# Nanobody mutations against Replication factor A protein 3

The target is Replication factor A protein 3 from Polyporaceae.

Target sequence: MADHRSPRVNKALMANYPGQTVRLIAKLITFKDNIAIVEASDGGELEVRLLTDFNHASTYLEVIGQVVDERTIKMAQYVNLGDDVDMKLADQMVQIWHDARFTGVF

Starting nanobody, numbered sequentially along the chain: ELQLVESGGGLVQAGGSLTVSCAASGRSFSDNPLGWSRQAPGKERELVAVISTGGSALYADTVKGRFTISRDNAKNTLYLQMNSLKPEDTAMYYCAAVNTETYLLEYWGQGTQVTVSG

Backbone model:
Amino acid sequence: MADHRSPRVNKALMANYPGQTVRLIAKLITFKDNIAIVEASDGGELEVRLLTDFNHASTYLEVIGQVVDERTIKMAQYVNLGDDVDMKLADQMVQIWHDARFTGVF
Amino acid sequence: ELQLVESGGGLVQAGGSLTVSCAASGRSFSDNPLGWSRQAPGKERELVAVISTGGSALYADTVKGRFTISRDNAKNTLYLQMNSLKPEDTAMYYCAAVNTETYLLEYWGQGTQVTVSG
């Protein structure tokens, strides 16, 4: 419910949102046990602490979760985005989301 | 359902002007922010301009002051007016709609080629 208002972030923006729920577009790099290493839209790597019933279906996902620190998210939800996401364009859209000229219009 | 078709590309001399357009069918795009991107040979696709549902626009620095994005929701059409064209603007130009849940550019058209000769 409140997820549509959660900030959209890349790796660099993580430090601005300690303890807050954020949305992050991620490419899955490795997954072992309940820990994933992902690459965010700006190329930054971070750790995602996964749900115990995580059932990955695609290379790219949107992670919705609480920022633990600048390098770690505790995932609460995810959305499978498929296998073909243009991450450079995704990062440009993150930057636009934070742009004051678009405040209240996205 | 949503289908986008770009048109208006062509060959133009440096310093010239060209307008490309993108027509939507299947459903209205009036509820979506829209954008233009381009891909030059051997390069990654890059964002050119984005326009909000209310008409506010942002441009890549490389085109700011030369390109104008606009939308006509009644005609379900997006435009890109390109002035002062440079050879570096040579690319396939694509339109897309922003998915309002993920904020990714989605619903891509097939593209229209713009070639700027010096």

All structures and binding outcomes here are computed predictions, and none has been checked by experiment.

## S28G

Binder S28, in CDR1, has no stable contact with the target. What happens when glycine replaces it?

Result: The mutant is predicted to bind about as well, and the starting design remains the parent sequence. G28 also stays off the target, which probably explains the indifference, although binder L104 gains a contact with target V85.

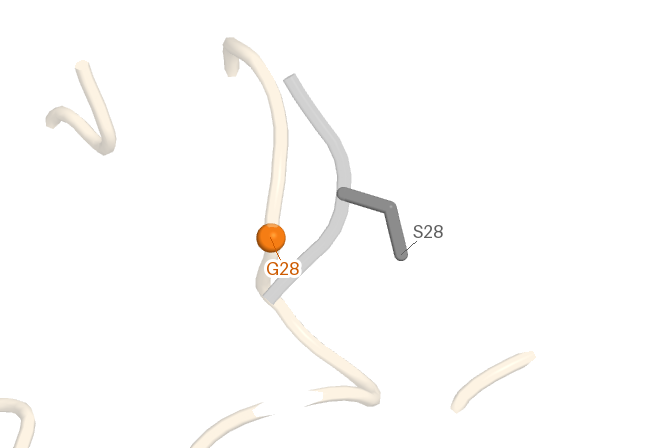
S28G is shown with the old residue in gray and the new in orange; target residues, otherwise blue, are too distant to appear. Here and below, any dashes link polar atoms that lie close in one sampled model; a bond that most other predictions lack is treated as absent in the text.

## A57G and L105M

Binder A57 in CDR2 grazes target F102, while L105 in CDR3 rests on the target's helical residues L89 and M93. How do glycine and methionine fare in their places?

Result: The calculation shows no real preference, so neither mutation is kept. G57 brushes target R101, and M105 covers the same two residues as leucine. Methionine, similarly hydrophobic and close in size, seems to do the same job.

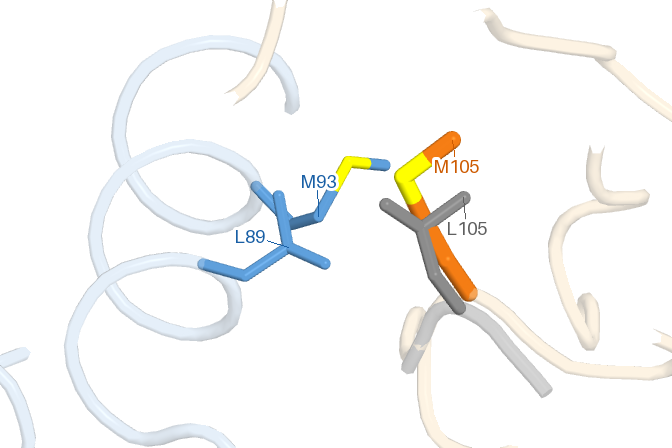
L105M is shown beside target L89 and M93.

## I51L and T102V

Binder I51 in CDR2 just reaches target F102, and T102 in CDR3 skims target I25, E62 and L81. Do leucine and valine make a difference?

Result: Expected affinity is about the same, and the parent sequence stands. L51 has no lasting target contact, while V102 forms a backbone hydrogen bond to target R8. That bond does not use the valine side chain and brings no evident net gain.

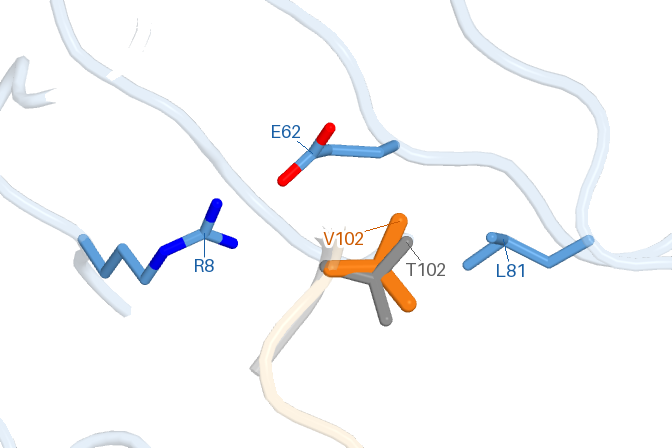
T102V appears with target R8, E62 and L81.

## P33W

Binder P33 in CDR1 lies against target F106. What follows from exchanging its small ring for tryptophan?

Result: The mutant is predicted to bind worse and is dropped. It cannot be placed reliably on the target, so its contacts are unknown. The large, rigid indole may need more room than this site offers.

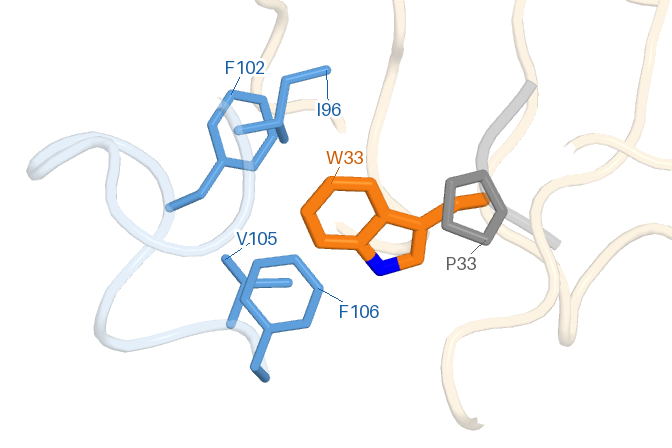
P33W is drawn among target I96, F102, V105 and F106.

## S56D and L105F

Binder S56 in CDR2 lightly touches target R101 and F102, and binder L105 meets target L89 and M93. What if they become aspartate and phenylalanine?

Result: The calculation disfavors the pair, and the parent sequence is retained. No dependable binding arrangement emerges. Either the added charge or the added bulk could be responsible, and this mutant cannot separate them.

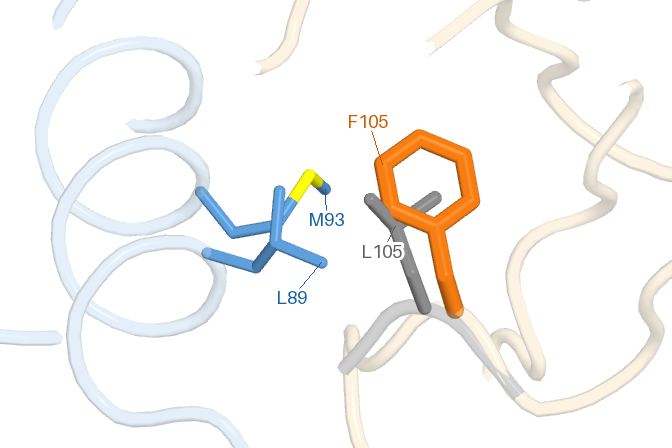
L105F is shown with target L89 and M93.

## S52Y and L58R

In CDR2, binder S52 sits against target F102 and V105, while L58 contacts target I96, D99, R101 and F102. How are tyrosine and arginine received?

Result: Together they are expected to reduce affinity, and neither is adopted. The mutant's position on the target is uncertain. Tyrosine might crowd the target loop and arginine might repel target R101, but both explanations are conjecture.

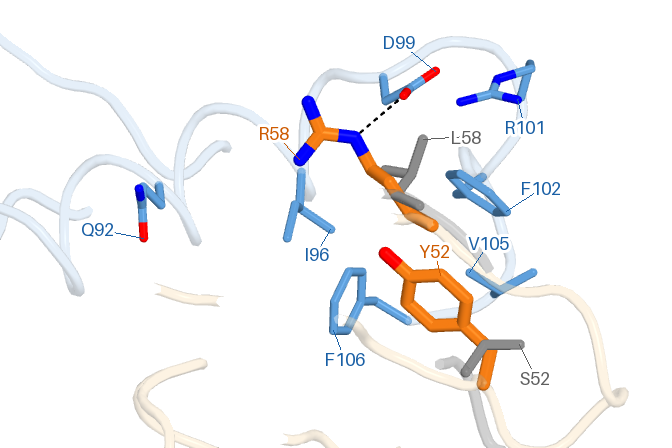
S52Y and L58R appear with target Q92, I96, D99, R101, F102, V105 and F106.

## L58T and V98P

Binder L58 lies across target I96, D99, R101 and F102, and V98 in CDR3 touches target M93. What do threonine and proline do here?

Result: The modelled interaction gets far weaker, with no trustworthy placement, and both mutations are discarded. Threonine offers less hydrophobic surface, and proline could distort the base of CDR3. Their separate shares of the loss are unknown.

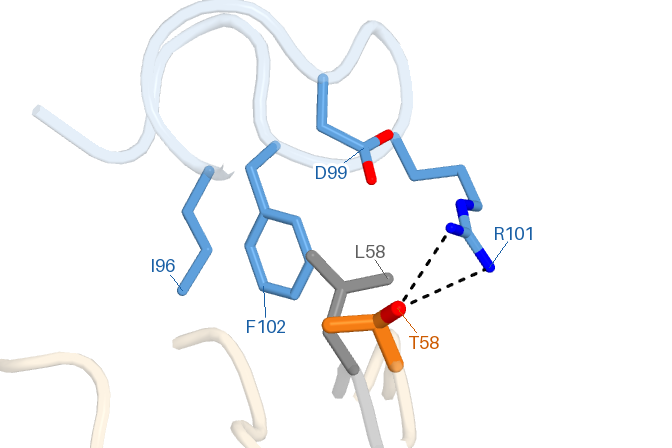
L58T is drawn beside target I96, D99, R101 and F102.

## E101D

Binder E101 in CDR3 makes a backbone hydrogen bond to target R8. Does shortening it to aspartate matter?

Result: Predicted binding is essentially unchanged, so glutamate stays. D101 keeps both the charge and the bond, which plausibly depends little on side-chain length.

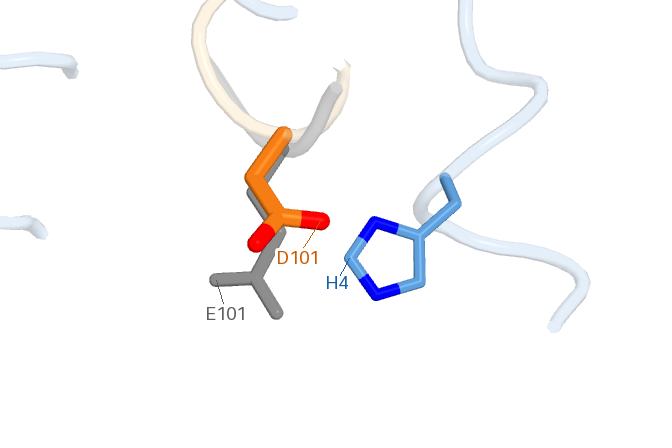
E101D is shown near target H4.

## A57Y and Y103L

Binder A57 makes only glancing contact with target F102, while Y103 in CDR3 leans on target R8, W97 and F106. What comes of adding a tyrosine at the first site and trading one for leucine at the second?

Result: This mutant is predicted to bind better and becomes the parent sequence. L103 keeps the old partners and adds target M93, suggesting that leucine suits this largely hydrophobic patch. Y57 forms a backbone hydrogen bond to target R101, and binder S56 now bonds to that arginine's backbone. Binder V98 reaches target F106, though binder L104 and W108 lose some packing. Neither mutation can be credited alone.

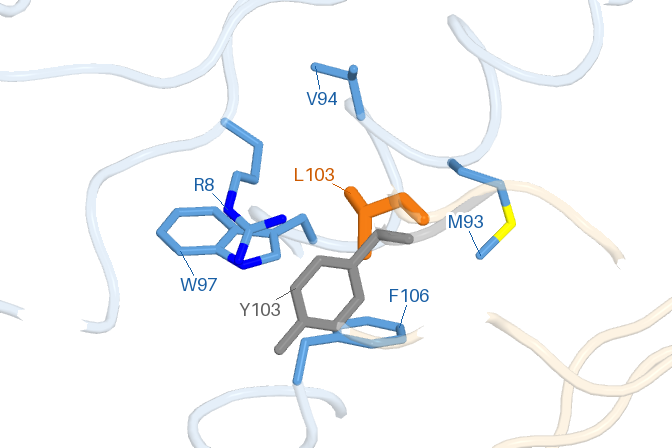
Y103L appears among target R8, M93, V94, W97 and F106.

## L105F

Binder L105 still rests on target L89 and M93. How does phenylalanine fare as the only mutation?

Result: It is disfavored by the calculation, and leucine stays. F105 touches the same pair, and binder L47, L104 and W108 gain contacts on that helix. However, binder L58 loses target I96 and D99, and binder V98 loses target F106. The ring may shift the binder, tightening one side at the other's expense.

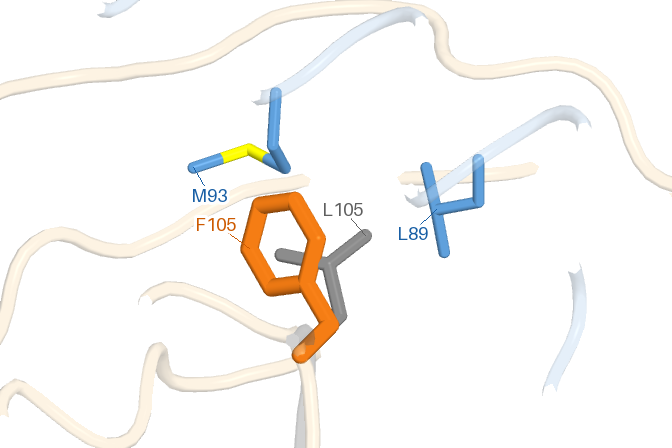
L105F is drawn against target L89 and M93.

## P33L

Binder P33 now contacts target V105 and F106. What does leucine do in its place?

Result: P33L is expected to enhance affinity and is carried forward. L33 keeps both partners and also reaches target F102. Elsewhere, binder E101 gains a salt bridge and a backbone hydrogen bond with target R23, while CDR2 packing rearranges. Leucine probably fills this hydrophobic site more fully than proline, without the bulk of the tryptophan tried earlier.

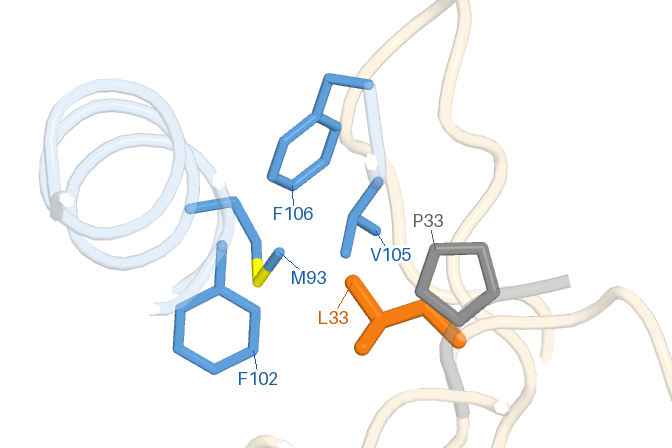
P33L is shown with target M93, F102, V105 and F106.

## V50F and L105V

Binder V50 in CDR2 meets target I96 and F102, and binder L105 now rests on target M93 alone. What if the first grows and the second shrinks?

Result: The modelled interaction holds about level, leaving the parent sequence as it is. F50 switches to target M93 and V105 to target L89, while binder L33 loses target V105. Contacts seem to be redistributed without improving the overall fit.

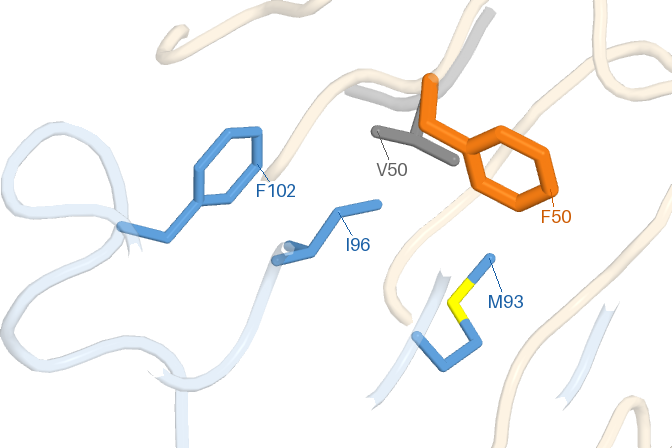
V50F appears beside target M93, I96 and F102.

## D31L and L105F

Binder D31 in CDR1 has no persistent target contact, and binder L105 touches target M93. How does leucine at 31 combine with phenylalanine at 105?

Result: The calculation favors this mutant, which becomes the parent sequence. F105 spans target L89 and M93, binder L33 gains target M93, and binder W108 regains target L89. L31 stays off the target, so direct contacts cannot explain any contribution from it. Since L105F alone was disfavored earlier, the difference may lie in D31L, in the intervening P33L, or in both.

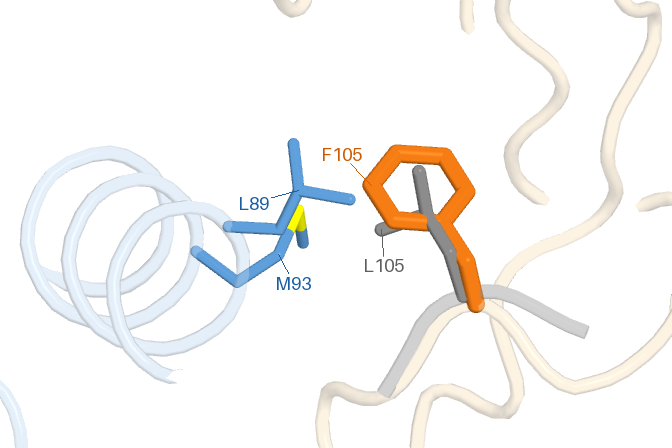
L105F is shown next to target L89 and M93.

## T102D

Binder T102 only brushes target R8 and I25. What is the effect of an aspartate near that arginine?

Result: The mutant is predicted to bind worse and is set aside. D102 makes the same faint contacts and forms no salt bridge. A carboxylate here may give up some water without gaining a partner, a cost that the valine tried earlier would avoid.

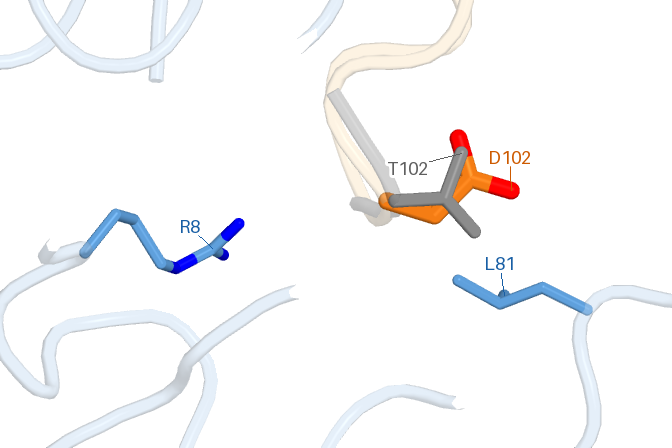
T102D is drawn with target R8 and L81.

## L103T

Binder L103 nestles among target R8, M93, V94, W97 and F106. What happens with the smaller, polar threonine?

Result: Expected affinity hardly moves, and leucine is retained. T103 loses target V94 and W97 but keeps the other partners and hydrogen bonds to R8. Binder T102 also gains a backbone bond to target R8, while binder E101 loses its salt bridge to target R23. The new bonds may offset the losses.

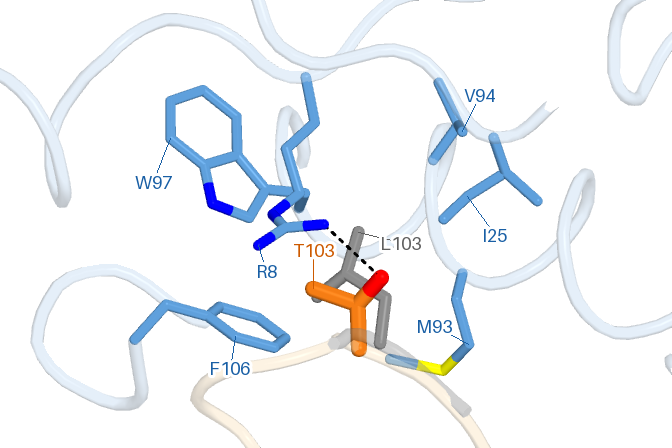
L103T appears with target R8, I25, M93, V94, W97 and F106.

## S52I and Y57E

Binder S52 now just grazes target V105, and binder Y57 has a backbone hydrogen bond to target R101. How do isoleucine and glutamate compare?

Result: The modelled interaction gets much weaker, so the parent sequence stands. I52 presses against target F102 and V105, and E57 keeps the backbone bond without adding a salt bridge. In CDR3, binder T100, E101 and L103 lose interactions with target F106, R23 and V94, respectively. A change in CDR2 may thus disturb the neighboring loop, though this pair does not show which mutation matters.

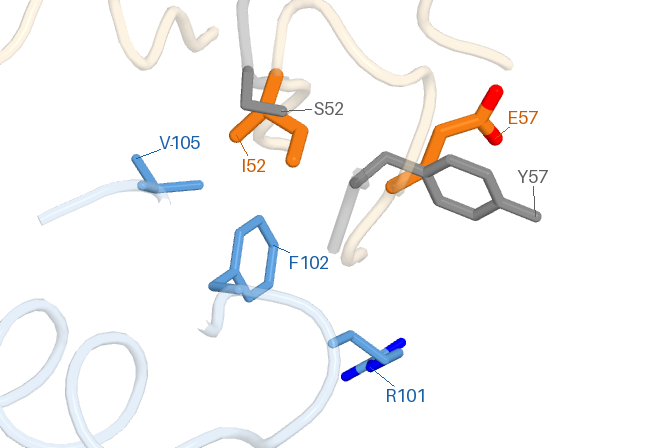
S52I and Y57E are shown with target R101, F102 and V105.

## S56W

Binder S56 hydrogen bonds to the backbone of target R101 and lies against target F102. What does tryptophan do there?

Result: It is expected to reduce affinity sharply and is not kept. W56 rests on target R101 but loses both the hydrogen bond and the F102 contact. The small hydroxyl probably supplies a close polar fit that a larger surface cannot replace.

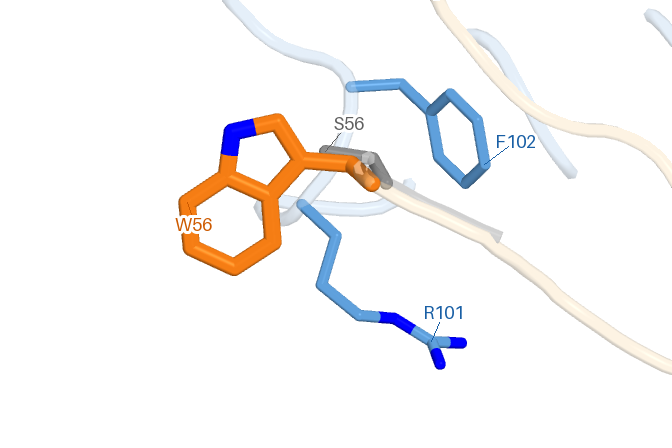
S56W is drawn beside target R101 and F102.

## N32D and L33D

In CDR1, binder N32 skims target V105, while L33 contacts target M93, F102, V105 and F106. What if both become aspartate?

Result: The pair is strongly disfavored by the calculation and is discarded. D32 has no stable target contact, and D33 scarcely reaches target V105. Binder S56 also loses its hold on target R101 and F102, though some contacts form elsewhere. Putting a charge into the hydrophobic cluster is a likely cause, but L33D is not tested alone.

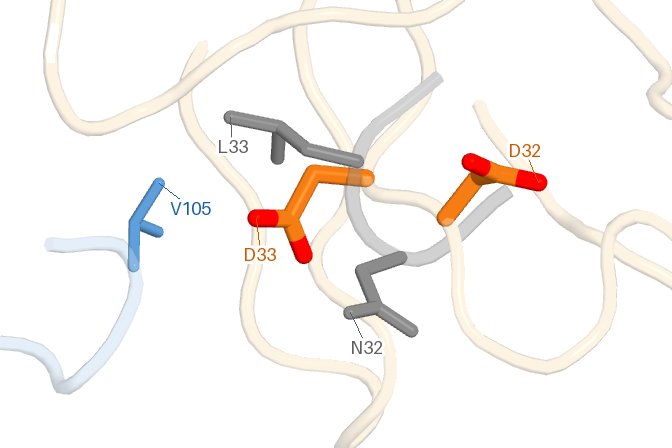
N32D and L33D appear near target V105, with the old binder overlaid on the new pose.

## S52I

Binder S52 has only a faint contact with target V105. How does isoleucine fare when binder Y57 is left in place?

Result: The mutant is predicted to bind far worse, and serine stays. I52 again meets target F102 and V105, but binder L33 loses target M93, binder S56 loses target F102, and binder E101 loses its salt bridge to target R23. S52I is therefore enough for a large loss without Y57E. Its branched side chain may push nearby binder residues away from their partners.

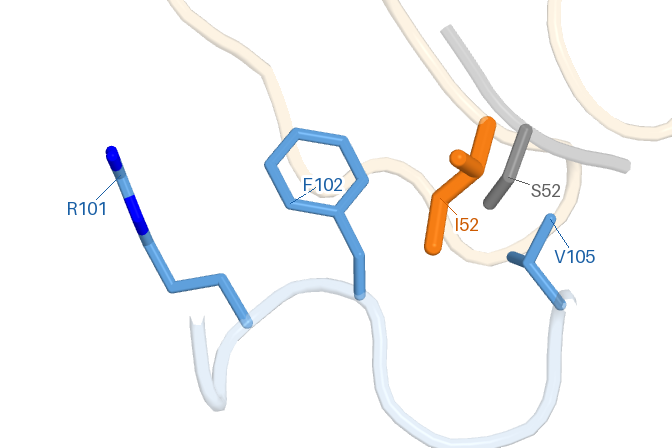
S52I is shown with target R101, F102 and V105.

## The final design and what the predictions favor

The best design carries D31L, P33L, A57Y, Y103L and L105F, and is predicted to bind far better than the starting nanobody, with a confidently modelled interface.

Final sequence: ELQLVESGGGLVQAGGSLTVSCAASGRSFSLNLLGWSRQAPGKERELVAVISTGGSYLYADTVKGRFTISRDNAKNTLYLQMNSLKPEDTAMYYCAAVNTETLLFEYWGQGTQVTVSG

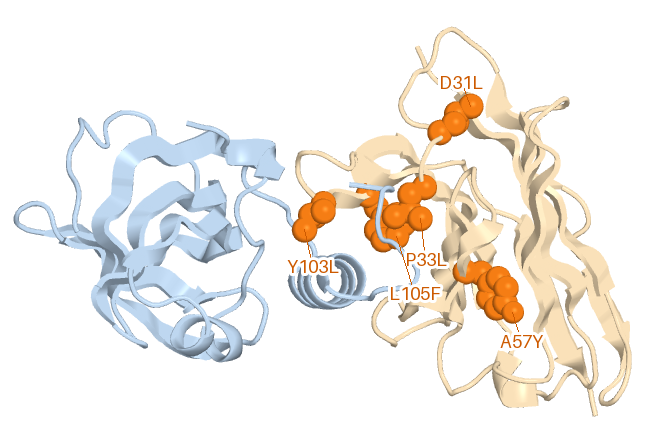
The final complex shows the target in pale blue and the binder in pale orange, with side chains that differ from the start as orange spheres.

The predictions favor hydrophobic coverage of the target helix bearing L89, M93 and W97 and of the loop bearing F102, V105 and F106. Binder L33 and L103 bridge these regions. Leucine at 33 has the clearest individual support, while 103 also accepts threonine. Binder V50, L58, V98 and L104 extend the packing. Position 105 tolerates several hydrophobic residues, with phenylalanine favored only in the presence of L31 and L33.

Polar contacts border this patch. Binder S56 and Y57 hydrogen bond with target R101, and the predictions favor keeping the small serine at 56. Binder E101 engages target R8 and R23. In the framework, binder E44 pairs with target K88, while binder R45, L47 and W108 lie along the helix.

The predictions argue against tryptophan at binder positions 33 or 56, isoleucine at 52 and aspartate at 102. Paired mutations also caution against aspartates at 32 and 33 and against giving up L58 and V98. Overall, they favor side chains that fill the hydrophobic surface while leaving their neighbors room to reach the target.